The target is a type II toxin-antitoxin system RelE/ParE family toxin: MTPHEVYEVLYTESAARDRDRLDPTRRASFEKAIDILAHDPYTALSRPIGAGDQDREIRLTSQIVAEYMVSRGRLLLVVLRVFDDADILLPEG

The starting design is a 90-residue minibinder: PTEEELYRVIDELLRELERLERNPKVARRARELRRFVERIGKALKDLNVVSGPGDEDKSPEEQLEAFLEAIQDMLREARRMLERLKREAQ

Predicted structure:
């Protein structure tokens, strides 16, 4: 039986502003990817940023990187920053 | 936990880490841990009282309490890492 254990996602004000600055299409993709991450915050696709393994970074899409912290004891995922760094490829039209 | 209590723990951890950063044996790891504690503090300062889509069934007070508990849990982990560094520094 697959547990329905899903980490609750919380945003800091900075993370919320980063998310809200994404264009609507990328924001929708980001939010969907975060919901997936909430099911497996220690996915092999993410990596720790520094001390220990609770302060993590993941590339959620080809253009969006998120920094987050994980509270395993509380089943909480706290998004700290959202970067849109790869969508500098301008549309040709 | 209350925000005041959590800031007091953060402040204590930062003071202890400042001392450890002066010890060459653990300076690099102490700096990394200080950055982790600083990011926790920034998250606490950056608190969003009513975050909207995070939990539709919880009151703002319940969301705040969950957030503060997450911060507390992260600070407990930071404390454990700091104690490990203190042992390695001796």
């Amino acid at each position: 039986m697959t547990p329905h254990e899903v980490y609750e996602v919380l945003y800091t004000e900075s993370a919320a502003r980063d998310r809200d600055r994404l264009d609507p299409t990328r924001r929708a993709s980001f939010e969907k990817a975060i919901d997936i991450l909430a099911h497996d915050p220690y996915t092999a696709l993410s990596r720790p940023i520094g001390a220990g393994d609770q302060d993590r970074e993941i590339r959620l899409t080809s253009q969006i990187v998120a920094e987050y912290m994980v509270s395993r004891g509380r089943l909480l995922l706290v998004v700290l920053r959202v970067f849109d760094d790869a969508d500098i490829l301008l549309p040709e039209g | 936990p209350t925000e005041e209590e959590l800031y007091r723990v953060i402040d204590e951890l930062l003071r202890e880490l400042e001392r450890l950063e002066r010890n060459p044996k653990v300076a690099r790891r102490a700096r990394e841990l200080r950055r982790f504690v600083e990011r926790i503090g920034k998250a606490l300062k950056d608190l969003n009282v009513v975050s909207g889509p995070g939990d539709e069934d919880k009151s703002p007070e319940e969301q705040l309490e969950a957030f503060l508990e997450a911060i507390q849990d992260m600070l407990r982990e930071a404390r454990r890492m700091l104690e490990r560094l203190k042992r390695e520094a001796q």

The site centres on the target's strands. The binder's second helix meets target A51, D55, E67 and M69, and its third helix lies across target L10, M69, S71, L76 and V78. The segment joining these helices reaches target E8 and T12 to S14.

All structures and outcomes here are computed predictions, untested by experiment. Each variant adds one binder mutation to the baseline, the best design so far.

With M74A, predicted binding is worse than that of the baseline. Binder M74, in the third helix, rests against target M69 and V78, and with alanine there the binder cannot be placed reliably. Cutting the side chain to a methyl group probably leaves a gap in this hydrophobic patch.

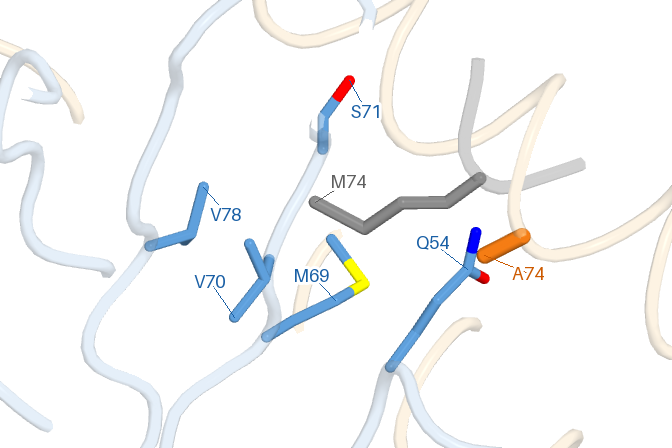
Binder mutation M74A, with the old side chain in gray, the new one in orange, and target residues including M69 and V78 in blue. Each close-up shows one of several predicted models, with close polar atoms joined by dashes; the discussion ignores those that don't recur across predictions.

The model says V50K leaves the interface about as strong as before. Binder V50, in a short strand within the joining segment, has no consistent contact with the target, and lysine only grazes target L10 and Y11. The added charge appears to find no partner, and valine stays.

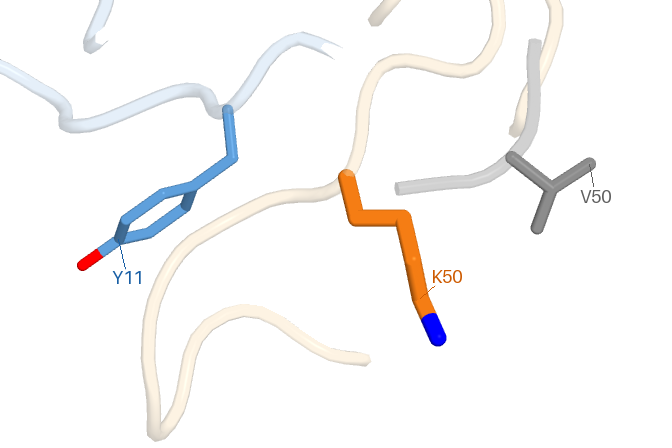
V50K beside target Y11, with the old binder laid onto the new pose.

The M74I variant is predicted to be beneficial, and it becomes the baseline. Isoleucine keeps the contact with target M69 and trades V78 for V70 and S71. Elsewhere, binder D46 loses a backbone-to-backbone hydrogen bond with target E13, and binder D73 no longer leans on target R74. Taken with the alanine result, this suggests that the position needs hydrophobic bulk, and that a compact, branched shape fits better than a flexible chain.

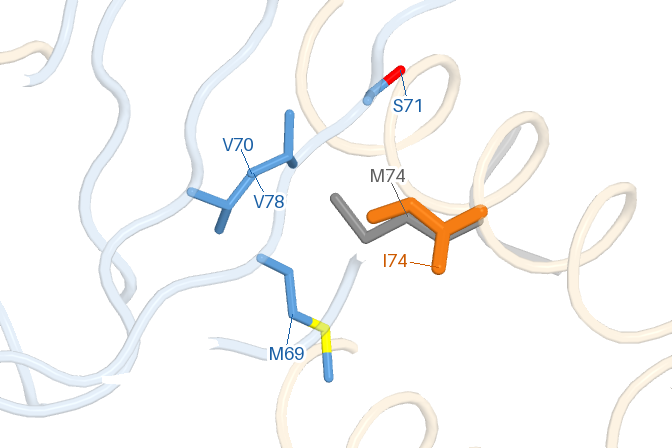
M74I among target M69, V70, S71 and V78.

After E32R, computed binding is on par with the baseline, so the mutation is not kept. Binder E32, in the second helix, touches target A51. Arginine preserves that contact and adds a hydrogen bond to the backbone of target G50, while binder F36 also reaches A51. Extra contacts need not bring a gain: this bond may only repay the cost of displacing water and ordering a long side chain.

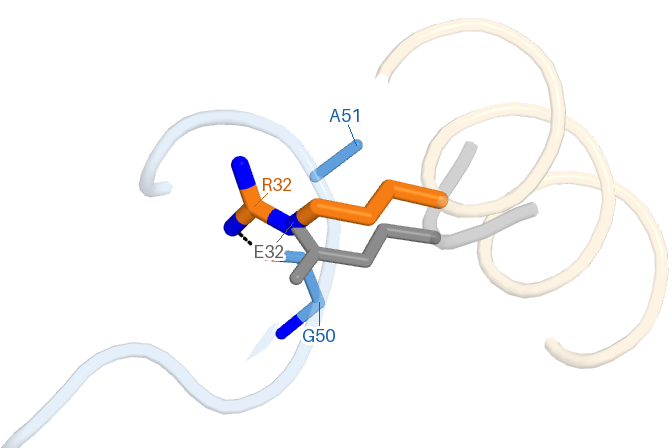
E32R next to target G50 and A51.

According to the model, A70T greatly weakens the interface. Binder A70, in the third helix, sits against target L76, and the threonine variant has no dependable binding arrangement. The likely cause is crowding, since threonine brings a branch and a hydroxyl group to a spot where a single methyl meets a leucine.

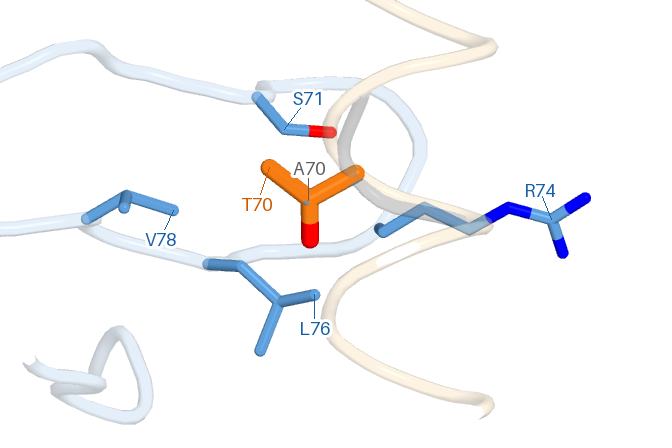
A70T near target S71, R74, L76 and V78, with the variant laid onto the earlier design's pose.

For E32Y, the computed verdict is detrimental. The binder's glutamate lies against target A51, but with tyrosine the placement of the binder becomes uncertain. Arginine is tolerated here, so the trouble is probably neither length nor loss of the negative charge. A broad, rigid ring may simply fit poorly against this target loop.

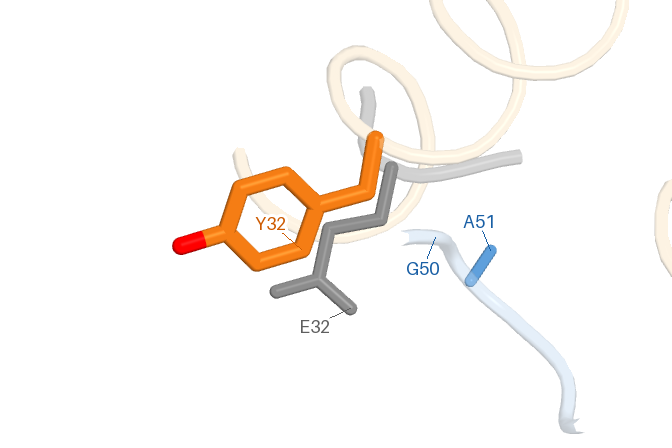
E32Y next to target G50 and A51.

Binding after R76E is expected to roughly match the baseline. Binder R76, in the third helix, lies near the similarly positive target R74. Glutamate removes that pairing but forms no lasting contact of its own. The repulsion may cost little, as flexible charged side chains can turn away into water, and arginine is retained.

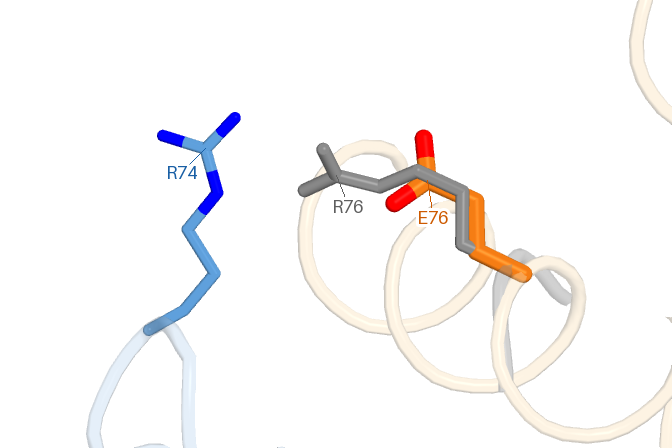
R76E and target R74.

The model finds that S51P strengthens the interface, and the mutation is carried forward. In the binder's short strand, serine and proline both only skim target V9, L10, Y11 and R19, so their own contacts do not explain the gain. Nearby, binder D55 comes to rest against target E8. Proline restricts backbone rotation and may hold this segment in a shape that suits the target.

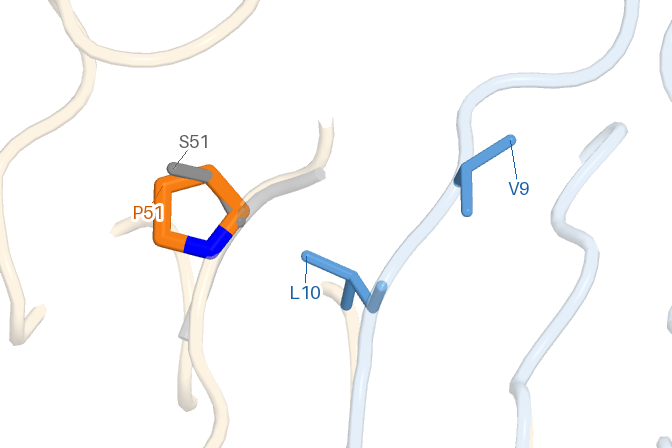
S51P alongside target V9 and L10.

The M81Y variant is predicted to be strongly detrimental. In the baseline, binder M81 extends from the third helix onto target A51 and G52, whereas tyrosine yields no trustworthy complex. These small residues present a surface made largely of backbone, which a pliable methionine can plausibly follow more easily than a stiff aromatic ring.

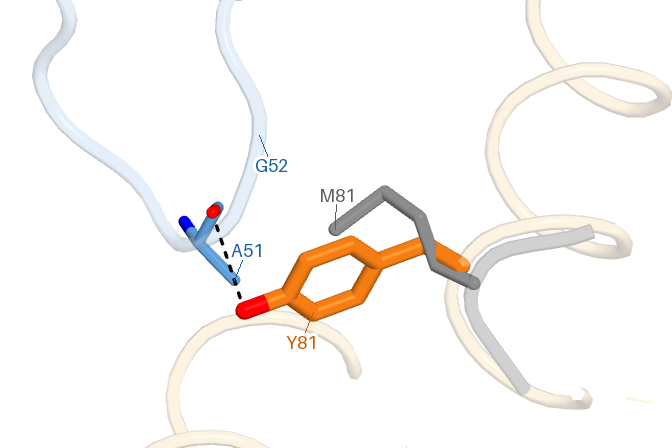
M81Y beside target A51 and G52.

With D73L, modelled binding is far worse than the baseline. Binder D73, in the third helix, nestles against target S71 and hydrogen-bonds to both S71 and the backbone of target G73. With leucine, the binder's position is unresolved. Leucine has a roughly similar shape but its side chain cannot accept hydrogen bonds, so it may cover these polar groups without satisfying them.

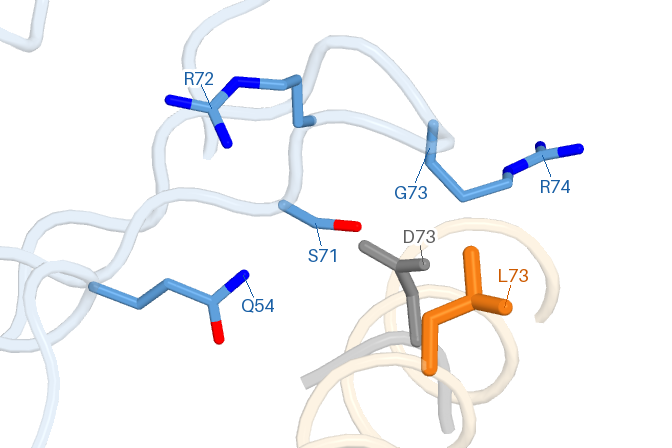
D73L among target S71, R72, G73 and R74.

The model indicates that D46L sharply weakens the interface. Binder D46, in a loop, hydrogen-bonds to target T12 and S14 and to the backbone of E13 and S14. The leucine variant does not settle convincingly on the target. Aspartate suits the start of a helix, where backbone NH groups lack partners, and that benefit seems to outweigh the nearby negative charge of target E13.

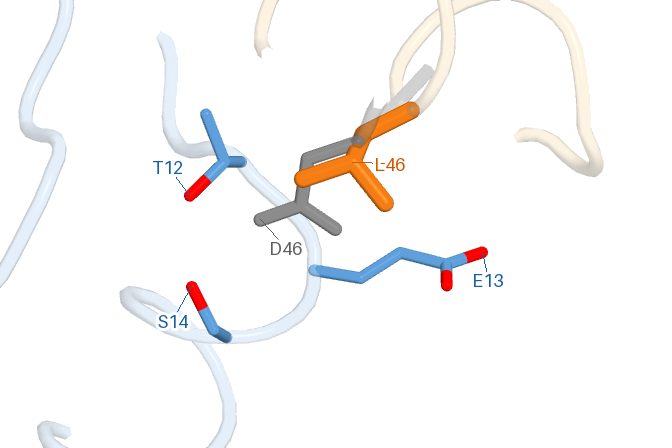
D46L beside target T12, E13 and S14.

On K58E, the predicted verdict is unfavorable. Binder K58, a loop residue, forms a salt bridge with target E8, and glutamate turns this into a close pair of negative charges. Exchanging attraction for repulsion probably explains why this charge reversal matters where R76E does not.

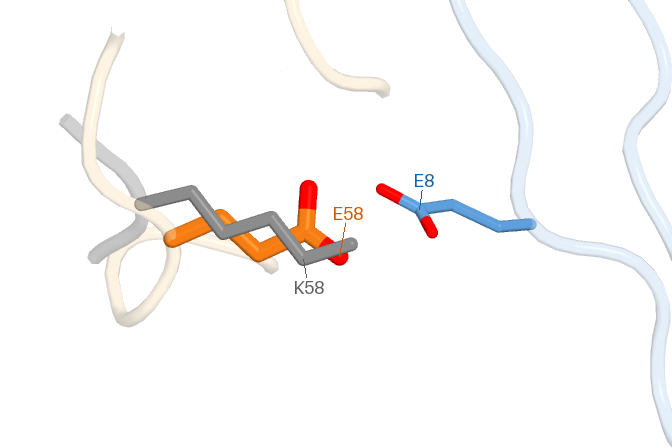
K58E and target E8.

After D73E, predicted binding is level with the baseline, and aspartate stays. Glutamate keeps the hydrogen bonds to target S71 and G73 and adds one to the backbone of target R72. Binder F36 and Q63 gain contacts with target G52 and L10 respectively, but binder I74 loses target V70 and S71. The longer acid apparently does the same job, with gains and losses around it cancelling.

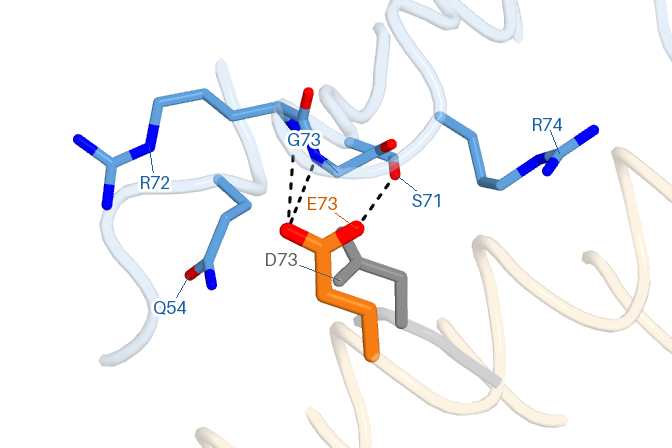
D73E among target S71, R72, G73 and R74.

In the model, I40R severely weakens the interface. Binder I40, in the second helix, presses on target M69, as do binder F36 and I74. With arginine, no reliable bound structure emerges. A long, charged side chain is probably both too large for this hydrophobic cluster and too costly to bury.

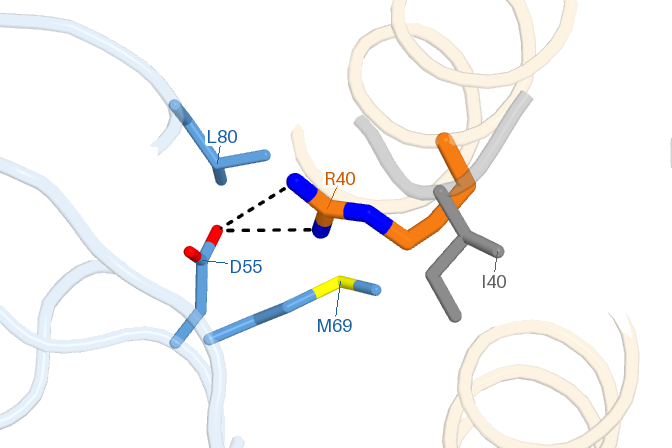
I40R near target D55, M69 and L80.

The D73K variant is computed to be highly detrimental. The binder's aspartate bonds to target S71 and G73, while lysine leaves the binding mode in doubt. The substitutions here point to one reading: this target loop wants a hydrogen-bond acceptor, which either acid supplies and neither leucine nor lysine can. Target R72 and R74 may also repel lysine.

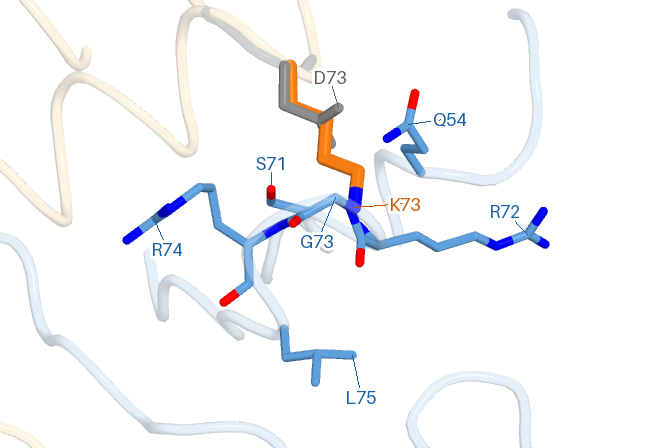
D73K near target S71, R72, G73 and R74, with the variant laid onto the earlier design's pose.

With D55M, predicted binding is far better than the baseline, which this variant replaces. Binder D55, in a loop, holds a negative charge against target E8. Methionine still touches E8 and also reaches target L10 and L76. Binder V49 now meets target L10 too, and binder P53 lies against target V9 and shares a backbone hydrogen bond with it. The gain likely combines relief of repulsion with new hydrophobic burial, though this variant cannot separate the two.

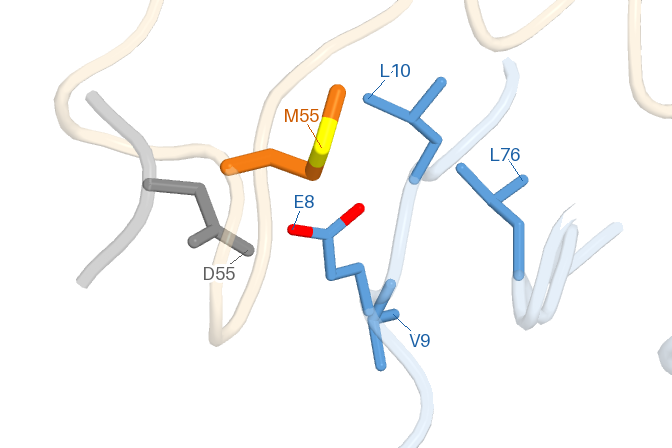
Binder D55M among target E8, V9, L10 and L76.

The model says G54N leaves the strength of the interface essentially unchanged, so it is not adopted. Binder G54, in the same loop, only brushes target E8. Asparagine makes fuller contact there and hydrogen-bonds to the backbone of target Y7, while binder P53 reaches target D35. These additions may be offset by losing glycine's backbone freedom.

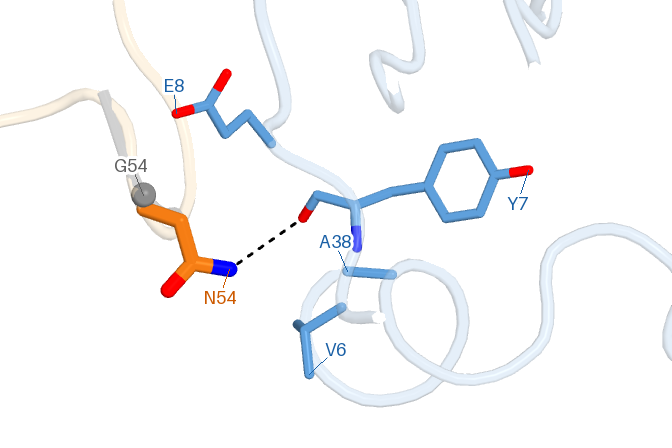
G54N near target V6, Y7 and E8.

The best design overall carries M74I, S51P and D55M. It has a confidently modelled interface and is predicted to bind far better than the start: PTEEELYRVIDELLRELERLERNPKVARRARELRRFVERIGKALKDLNVVPGPGMEDKSPEEQLEAFLEAIQDILREARRMLERLKREAQ

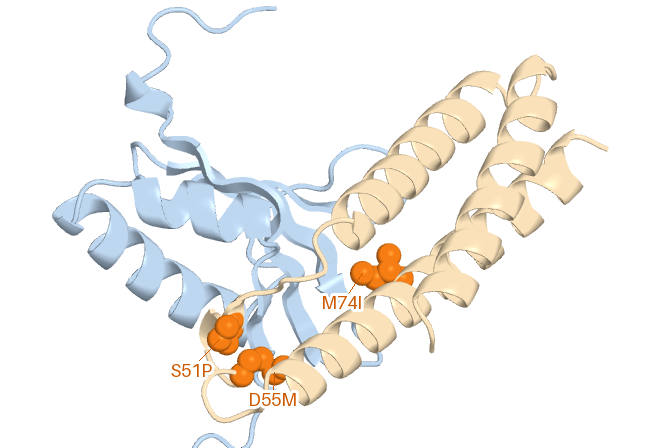
The whole final complex, with the target in pale blue, the binder in pale orange, and side chains that differ from the start as orange spheres.

Against this target, the predictions favor closely fitted hydrophobic side chains over the strands: binder I40 and I74, alongside F36, around target M69, a small A70 against target L76, and M55 reaching target L10 and L76. They prefer flexible methionine to tyrosine at binder position 81. They also favor proline at binder position 51, within a strand whose backbone pairs with target V9 and Y11 in the final design.

Around this core, the predictions favor polar residues with specific partners: binder D46 at target T12 to S14, an acid at binder position 73 for target S71 and the adjoining backbone, and binder K58 opposite target E8. Binder R39 forms salt bridges with target D55 and E67, though no variant tests its worth. The mutations tried at binder positions 32, 50, 54 and 76 bring no predicted gain.

On the binder, the predictions argue against shrinking position 74 to alanine, enlarging 70 to threonine, burying arginine at 40, placing tyrosine at 32 or 81, giving up the acids at 46 and 73, and facing target E8 with a negative charge from 55 or 58.